The target is TsaB, the bacterial tRNA (adenosine(37)-N6)-threonylcarbamoyltransferase complex dimerization subunit type 1.

Target sequence: MKVLSIETTSEVCSVALLEDDKICSEHRFQTSDAARRLISSIDILLKENNVKPSELELLVVSYGPGQWTGVRLGMGAAKGIAAGTEAKIFCVGAMDSIFFGIREFKMPAFCIINAYREEVYLSSFNGRFAYKRNYPIKRIKFEELDRLCGEKNVLLTGSGIFSIPDKIKKCKSVNVVERYSSPSAGINGLLAIEKIRRGVPSAPLKPFYGR

Starting minibinder: MFFSLSFEELKKFSKEEIEDFLVYLVEYQADRIDKEDFSEEELRRIMRNAIELLFGDPDSWKNFFR

A model of the two together, with the target as the first chain:
């Protein structure tokens, strides 16, 4: 199955081409002029792999949470490309993708994404990935996050780690993980394929509104 | 309007102009992700033409207009 996967919810965007559960190639680009960079990156990705757009069977996209304009851009691209091809759309969550990427550590984790006004979107991972549903997301204040980060052996990840006070990051019971703090198109694609293999339906093609 | 452009009209554009057009279509969709749009048939036709001109094999266009 030929998969084009798109990740535009964070400050570094990416596109990936997968064949089944193998990432064939992945390109990263910055959010400046993101629509053009997305289109040109897809063009390069398809041509370097000798894949025609008509061969695409699945388009993977993220509903966020994340940068508002980026989330909508990725969905607009997926909707447009699906309309012009025979590909189906599969929608995954940004926090679910991050948890999928770290699932092999089998450690409790918090994923946080900046929600502005001294708040974050937070989701919790107990060390075992739950394929059947999207992870629940709460909007909490920095004060509440500080209280929660007293948990022993808790990984703290997500793009929100760059937005919180250093005192939260210095707690002895918290291990800040920067390497997996952003979702990627490759991981989005792998997660979608695994969910499909398990008979899990796509999330709706709707941006996360955070209310 | 611009959704009525034929394949032959689009084929006259440079690669950069087709890229600009596809960027516009994607941004148009992004702004309307929660809204009902023009008919799915019209969207499918224009997206297919733009995708094939930019991403596709030039020879594949011959099959779309037969």
């Amino acid at each position: 199955m030929k998969v084009l996967s798109i990740e535009t919810t964070s400050e570094v965007c990416s596109v990936a081409l997968l064949e089944d559960d193998k990432i064939c190639s992945e390109h990263r680009f910055q959010t400046s002029d993101a629509a053009r960079r997305l289109i040109s990156s897809i063009d390069i990705l398809l041509k370097e792999n000798n894949v025609k757009p008509s061969e695409l069977e699945l388009l993977v996209v993220s509903y966020g949470p994340g940068q508002w304009t980026g989330v909508r851009l990725g969905m607009g691209a997926a909707k447009g490309i699906a309309a012009g091809t025979e590909a189906k759309i599969f929608c995954v969550g940004a926090m679910d993708s991050i948890f999928f990427g770290i699932r092999e550590f089998k450690m409790p984790a918090f994923c946080i994404i900046n929600a502005y006004r001294e708040e974050v979107y937070l989701s919790s991972f107990n060390g075992r990935f739950a394929y059947k549903r999207n992870y629940p997301i709460k909007r909490i204040k920095f004060e509440e996050l500080d209280r929660l980060c007293g948990e022993k052996n808790v990984l703290l990840t997500g793009s929100g780690i760059f937005s919180i006070p250093d005192k939260i990051k210095k707690c002895k019971s918290v291990n800040v993980v920067e390497r997996y703090s952003s979702p990627s198109a490759g991981i989005n694609g792998l997660l979608a394929i695994e969910k499909i293999r398990r008979g899990v339906p796509s999330a709706p093609l709707k941006p996360f509104y955070g209310r | 309007m611009f959704f009525s452009l034929s394949f032959e009209e689009l084929k006259k554009f440079s690669k950069e102009e087709i890229e600009d057009f596809l960027v516009y279509l994607v941004e148009y969709q992004a702004d309307r992700i929660d809204k009902e749009d023009f008919s799915e048939e019209e969207l499918r036709r224009i997206m297919r033409n733009a995708i094939e001109l930019l991403f596709g094999d030039p020879d594949s266009w011959k099959n779309f207009f037969r």

Every structure and outcome here is a computational prediction, with nothing measured in an assay.

Problem. Does D31S make the predicted binder–target association less stable than that of the parent, meaning the best design so far?

Solution. Yes, the predicted association becomes less stable. Binder Asp31, in helix 2, only grazes target Arg72, yet the serine variant cannot be placed reliably on the target. A negative charge near that arginine may help even without a salt bridge. The starting design remains the parent.

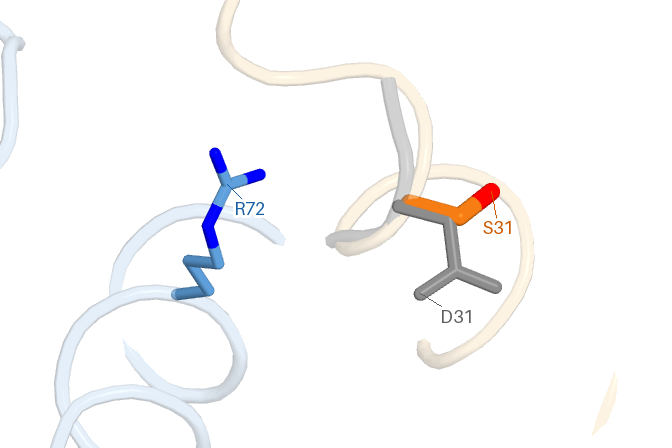
D31S beside target Arg72, with the old side chain gray, the new one orange and target residues blue. These views use one predicted model apiece and draw its polar contacts as dashes; the discussion ignores those that don't recur across predictions.

Problem. Is the E19R variant predicted to bind less well than the parent?

Solution. Yes, far less well. Binder Glu19, in helix 2, forms a salt bridge with target Arg36. The edit sets one positive charge against another, and repulsion probably explains why no convincing pose emerges. Glu19 stays.

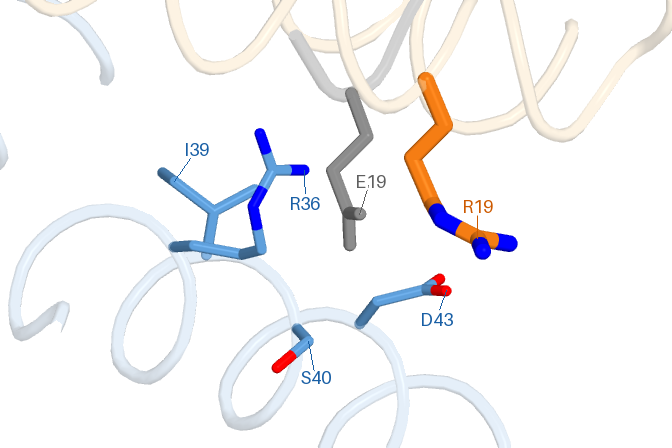
E19R overlaid on the parent's pose, near target Arg36, Ile39, Ser40 and Asp43.

Problem. Would the V26W variant be preferred over the parent for engaging the target?

Solution. No, the parent is predicted to bind much better. Binder Val26, in helix 2, rests against target Ala77. Tryptophan leaves the binding arrangement uncertain, which suggests that its large, rigid ring cannot fit so close to the target helix. The edit is dropped.

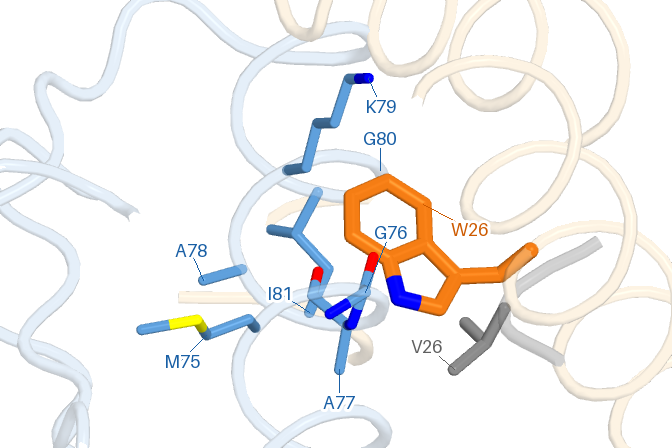
V26W overlaid on the parent's pose, beside target Gly76, Ala77 and Gly80.

Problem. True or false: L22A/I51M would boost the binder's predicted affinity.

Solution. False; predicted affinity falls sharply, and no dependable pose remains. Binder Leu22, in helix 2, lies against target Ile39, while binder Ile51, in helix 3, nestles among target Pro53, Ile81, Gly84 and Thr85. Alanine removes hydrophobic surface, and methionine replaces a branched side chain with a longer, more flexible one. Either could be responsible, and neither is kept.

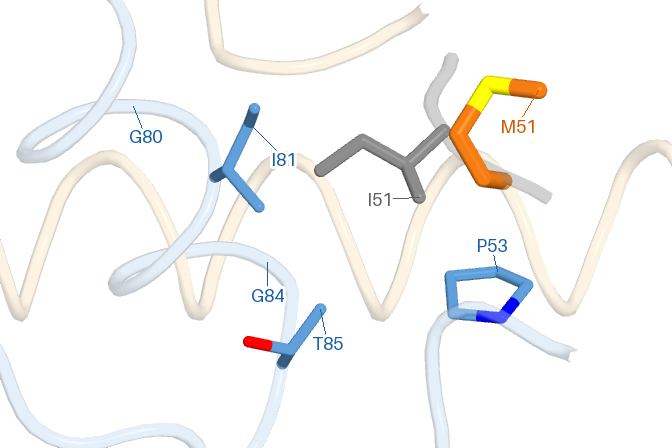
I51M overlaid on the parent's pose, among target Pro53, Ile81, Gly84 and Thr85.

Problem. Suppose E19I is introduced. What happens to predicted binding?

Solution. Predicted binding increases. Binder Ile19 gives up the salt bridge to target Arg36 and leans on that residue instead, while binder Glu16 forms a new salt bridge to it. Binder Leu54 also gains contact with target Asp43. Position 19 therefore needs no negative charge, perhaps because arginine's carbon chain suits a nonpolar partner while nearby acids satisfy its charged tip. This variant becomes the parent.

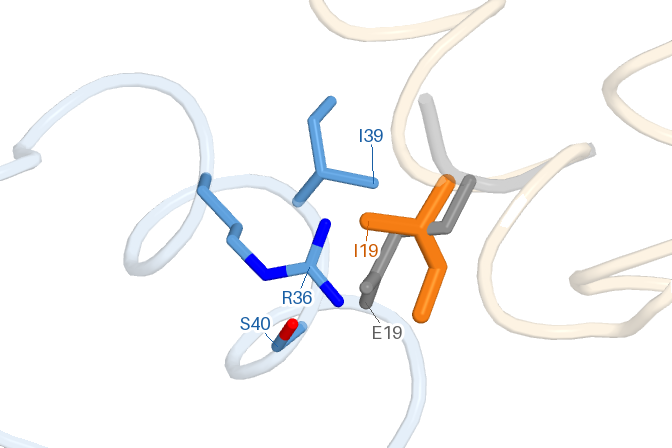
E19I beside target Arg36, Ile39 and Ser40.

Problem. Does L22M/I33D favor binding or disfavor it in the prediction?

Solution. It strongly disfavors predicted binding, and the complex has no trustworthy pose. In the parent, binder Leu22 meets target Ile39, and binder Ile33, in the loop after helix 2, meets target Met75 and Pro207. Burying aspartate against those nonpolar residues is likely to be costly, though methionine at 22 may share the blame. The parent is unchanged.

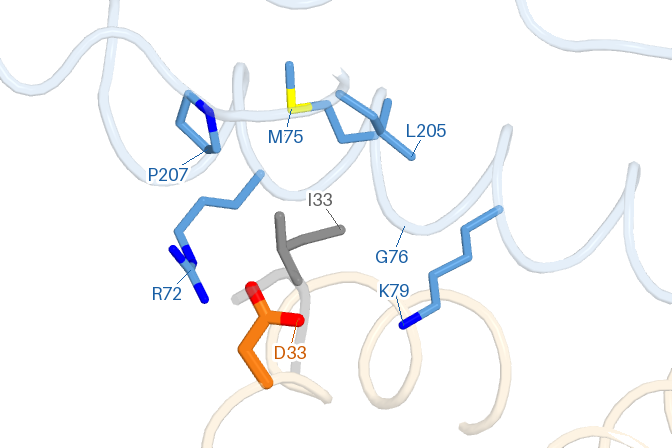
I33D overlaid on the parent's pose, near target Met75, Lys79, Leu205 and Pro207.

Problem. Does M47F/R66K make the predicted association less stable?

Solution. No, the predicted association becomes more stable. Binder Phe47, in helix 3, covers target Gly80 as methionine did. Glycine leaves the helix surface exposed, which may suit a flat ring. Binder Ile33, Leu43 and Phe55 gain contacts with target Arg72, Lys79 and Ile81 respectively, while binder Arg48 leaves target Gly84. The binder's terminal residue 66 has no lasting target contact in either form, so Phe47 is the likelier cause, but it is not tested alone. Both edits carry forward.

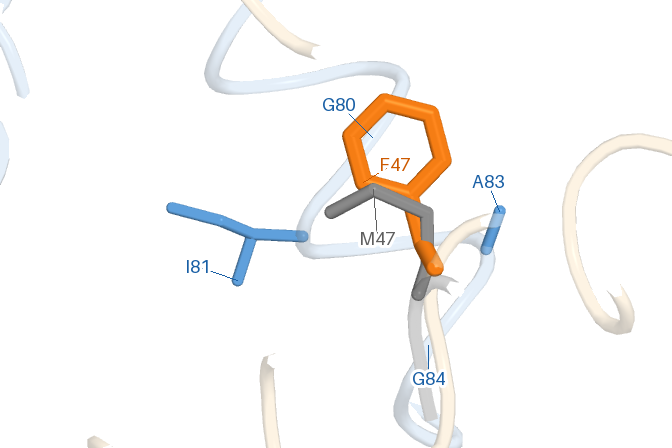
M47F beside target Gly80, Ile81, Ala83 and Gly84.

Problem. Is the E27Q/F64K variant predicted to bind less well than the parent?

Solution. No, it is predicted to bind better. Binder Glu27, in helix 2, sits against target Ala35, whereas Gln27 only brushes target Ala35 and Leu73. Binder position 64, in helix 4, makes no steady contact before or after. A salt bridge appears between binder Arg44 and target Glu86. Removing a charge beside nonpolar residues could help, but the contacts do not clearly explain the gain. Both edits join the parent.

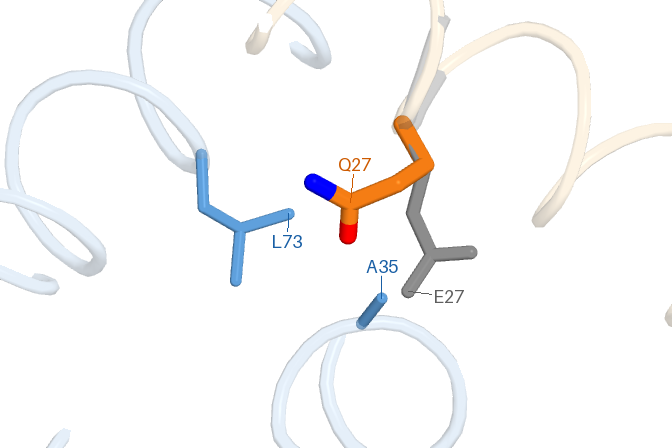
E27Q beside target Ala35 and Leu73.

Problem. Would the F21Y/I33F variant be preferred over the parent for engaging the target?

Solution. Yes, it is predicted to bind better. Binder Phe33 retains isoleucine's contacts with target Met75 and Pro207 and extends to target Gly76, Lys79 and Leu205. Binder Leu43 also reaches target Ala83. The ring seems to fill this largely nonpolar site more completely. Binder position 21, in helix 2, has no persistent target contact with either side chain, although an indirect contribution remains possible. Both edits are retained.

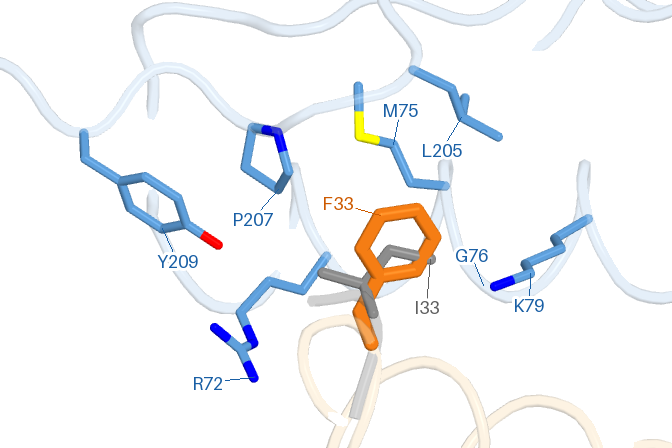
I33F among target Met75, Gly76, Lys79, Leu205 and Pro207.

Problem. True or false: V23Y would boost the binder's predicted affinity.

Solution. False; predicted affinity drops steeply. Binder Val23, in helix 2, tucks between target Ala35, Arg36 and Ile39. With tyrosine the pose becomes unreliable, probably because the ring crowds a space that valine already fills. Val23 stays.

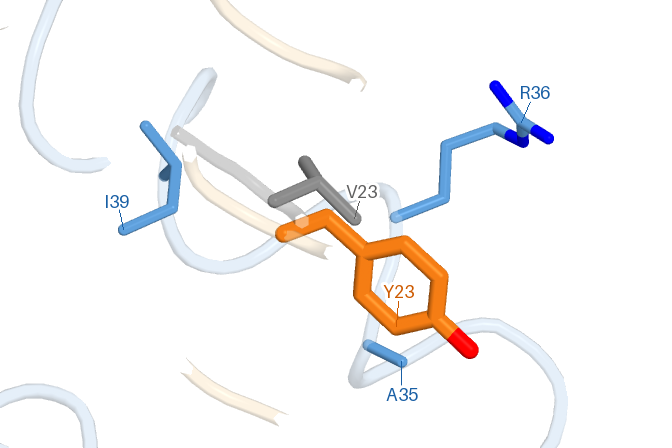
V23Y beside target Ala35, Arg36 and Ile39.

Problem. What happens to predicted binding with Q29A/E52F?

Solution. Predicted binding decreases greatly. Binder position 29, in helix 2, still touches target Gly76. Binder Glu52, in helix 3, skims target Pro53, and Phe52 likewise only skims target Pro53, Ser54 and Gly84. Elsewhere, binder Phe33 trades target Gly76 and Leu205 for Arg72, and binder Leu43 loses target Lys79. New contacts, including a salt bridge from binder Glu40 to that lysine, apparently fail to offset the disturbed packing. The two edits' effects cannot be separated, and both are dropped.

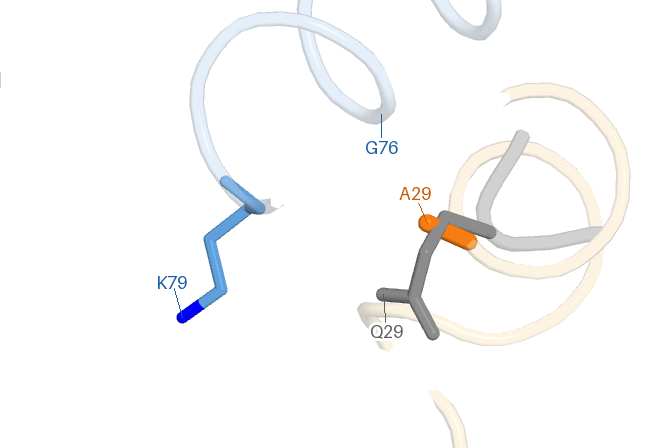
Q29A beside target Gly76 and Lys79.

Problem. Does D34A/I51L favor predicted binding or disfavor it?

Solution. It heavily disfavors predicted binding, leaving no credible pose. Binder Asp34, in the loop, forms a salt bridge with target Arg72 and a hydrogen bond with target Tyr209, and alanine's side chain can make neither. Leucine at 51 moves the branch point of a side chain fitted against target Pro53, Ile81 and Gly84. The lost polar bonds are a plausible cause, but the altered shape may matter too. The parent stands.

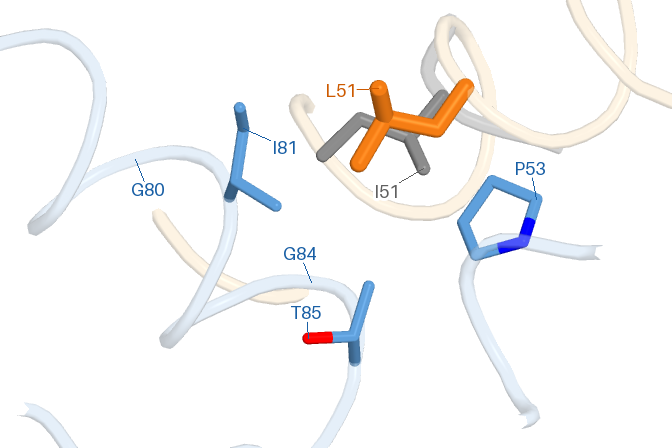
I51L among target Pro53, Ile81, Gly84 and Thr85.

Problem. Does K15E/F47A make the predicted association less stable?

Solution. Yes, the predicted association is far less stable, and the binder's placement is uncertain. Binder Lys15, in helix 2, pairs with target Asp43, so glutamate would turn attraction into repulsion. Alanine at 47 removes the ring covering target Gly80. Either loss could explain the result, and neither edit is kept.

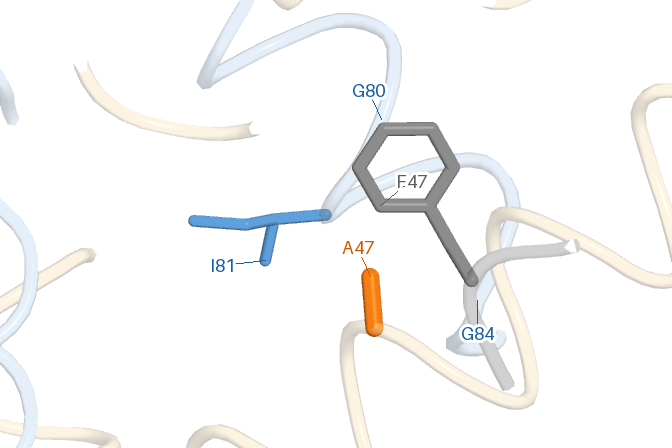
F47A overlaid on the parent's pose, beside target Gly80, Ile81 and Gly84.

Problem. Is the Q29L/A30E variant predicted to bind less well than the parent?

Solution. Yes, much less well. Binder Leu29 still meets target Gly76. Binder Glu30, in helix 2, keeps alanine's packing and backbone hydrogen bond with target Arg72 and adds contact with target Leu73, but forms no salt bridge. Binder Asp31 loses its own backbone hydrogen bond to that arginine, and binder Phe33 loses target Lys79. Despite small gains elsewhere, an unpaired charge in a close-fitting spot may be costly, as may the loss of Gln29. The parent is retained.

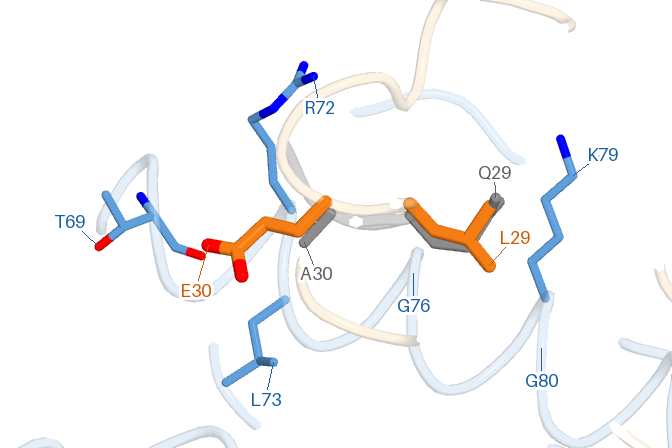
Q29L/A30E near target Arg72, Leu73, Gly76 and Lys79.

Problem. Would the V26L/R44Q variant be preferred over the parent for engaging the target?

Solution. No, the parent is predicted to bind better. Binder Leu26 reaches beyond target Ala77 to Ala35, Ile39, Leu73 and Gly76, but binder Gln29 and Phe33 lose that glycine, and binder Asp31 loses its backbone bond to target Arg72. In helix 3, binder Arg44 touches target Ala83 and hydrogen-bonds to its backbone, whereas Gln44 simply rests on target Lys79 and Gly80. Extra bulk at 26 may displace its neighbors, or the lost Arg44 bond may matter more. Neither edit is adopted.

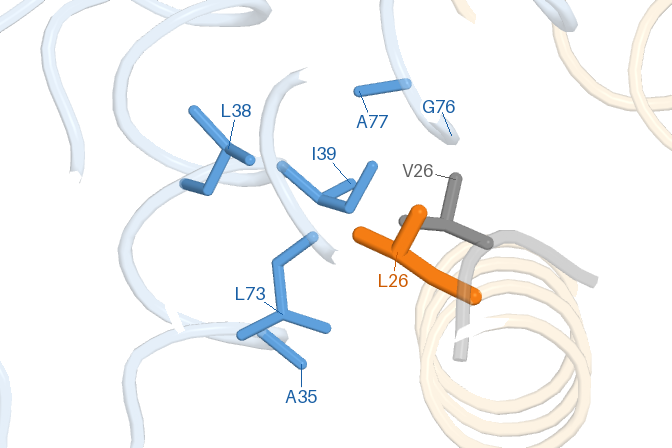
V26L among target Ala35, Ile39, Leu73, Gly76 and Ala77.

The best design overall combines E19I/F21Y/E27Q/I33F/M47F/F64K/R66K. It has a confidently modelled interface and is predicted to bind far better than the starting design.

Final sequence: MFFSLSFEELKKFSKEEIIDYLVYLVQYQADRFDKEDFSEEELRRIFRNAIELLFGDPDSWKNKFK

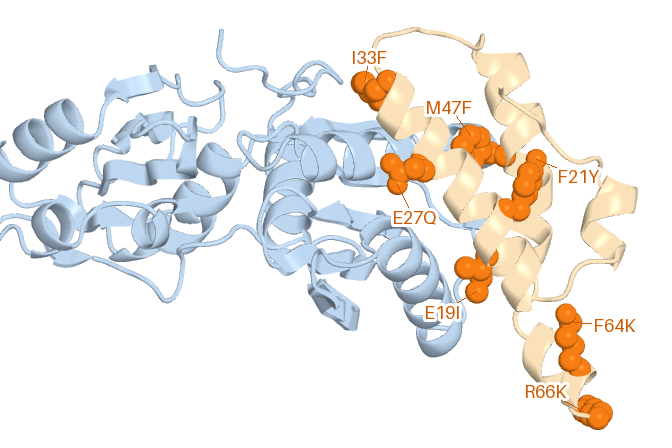
The whole final complex, with the target pale blue, the binder pale orange and side chains that differ from the start as orange spheres.

For this target, the predictions favor close nonpolar packing bordered by complementary charges. On binder helix 2, they favor Ile19 against target Arg36 and compact valines at 23 and 26, with Leu22 against target Ile39. The best design places binder Phe33 by target Met75, Leu205 and Pro207, Phe47 over target Gly80, Ile51 against target Pro53 and Ile81, and Phe55 against target Ile39, Ile42 and Leu46.

Around this packing, the favored arrangement pairs binder Glu16 and Asp20 with target Arg36, and binder Lys15 with target Asp43. Binder Ala30, Asp31 and Asp34 engage target Arg72, and binder Arg44 bonds to the backbone of target Ala83.

The clearest things the predictions disfavor are arginine at binder position 19, large rings at 23 or 26, and serine in place of Asp31. Evidence from paired edits is less certain, but cautions against acids at 15, 30 or 33, alanine at 47, and replacing Leu22, Gln29, Asp34, Arg44 or Ile51.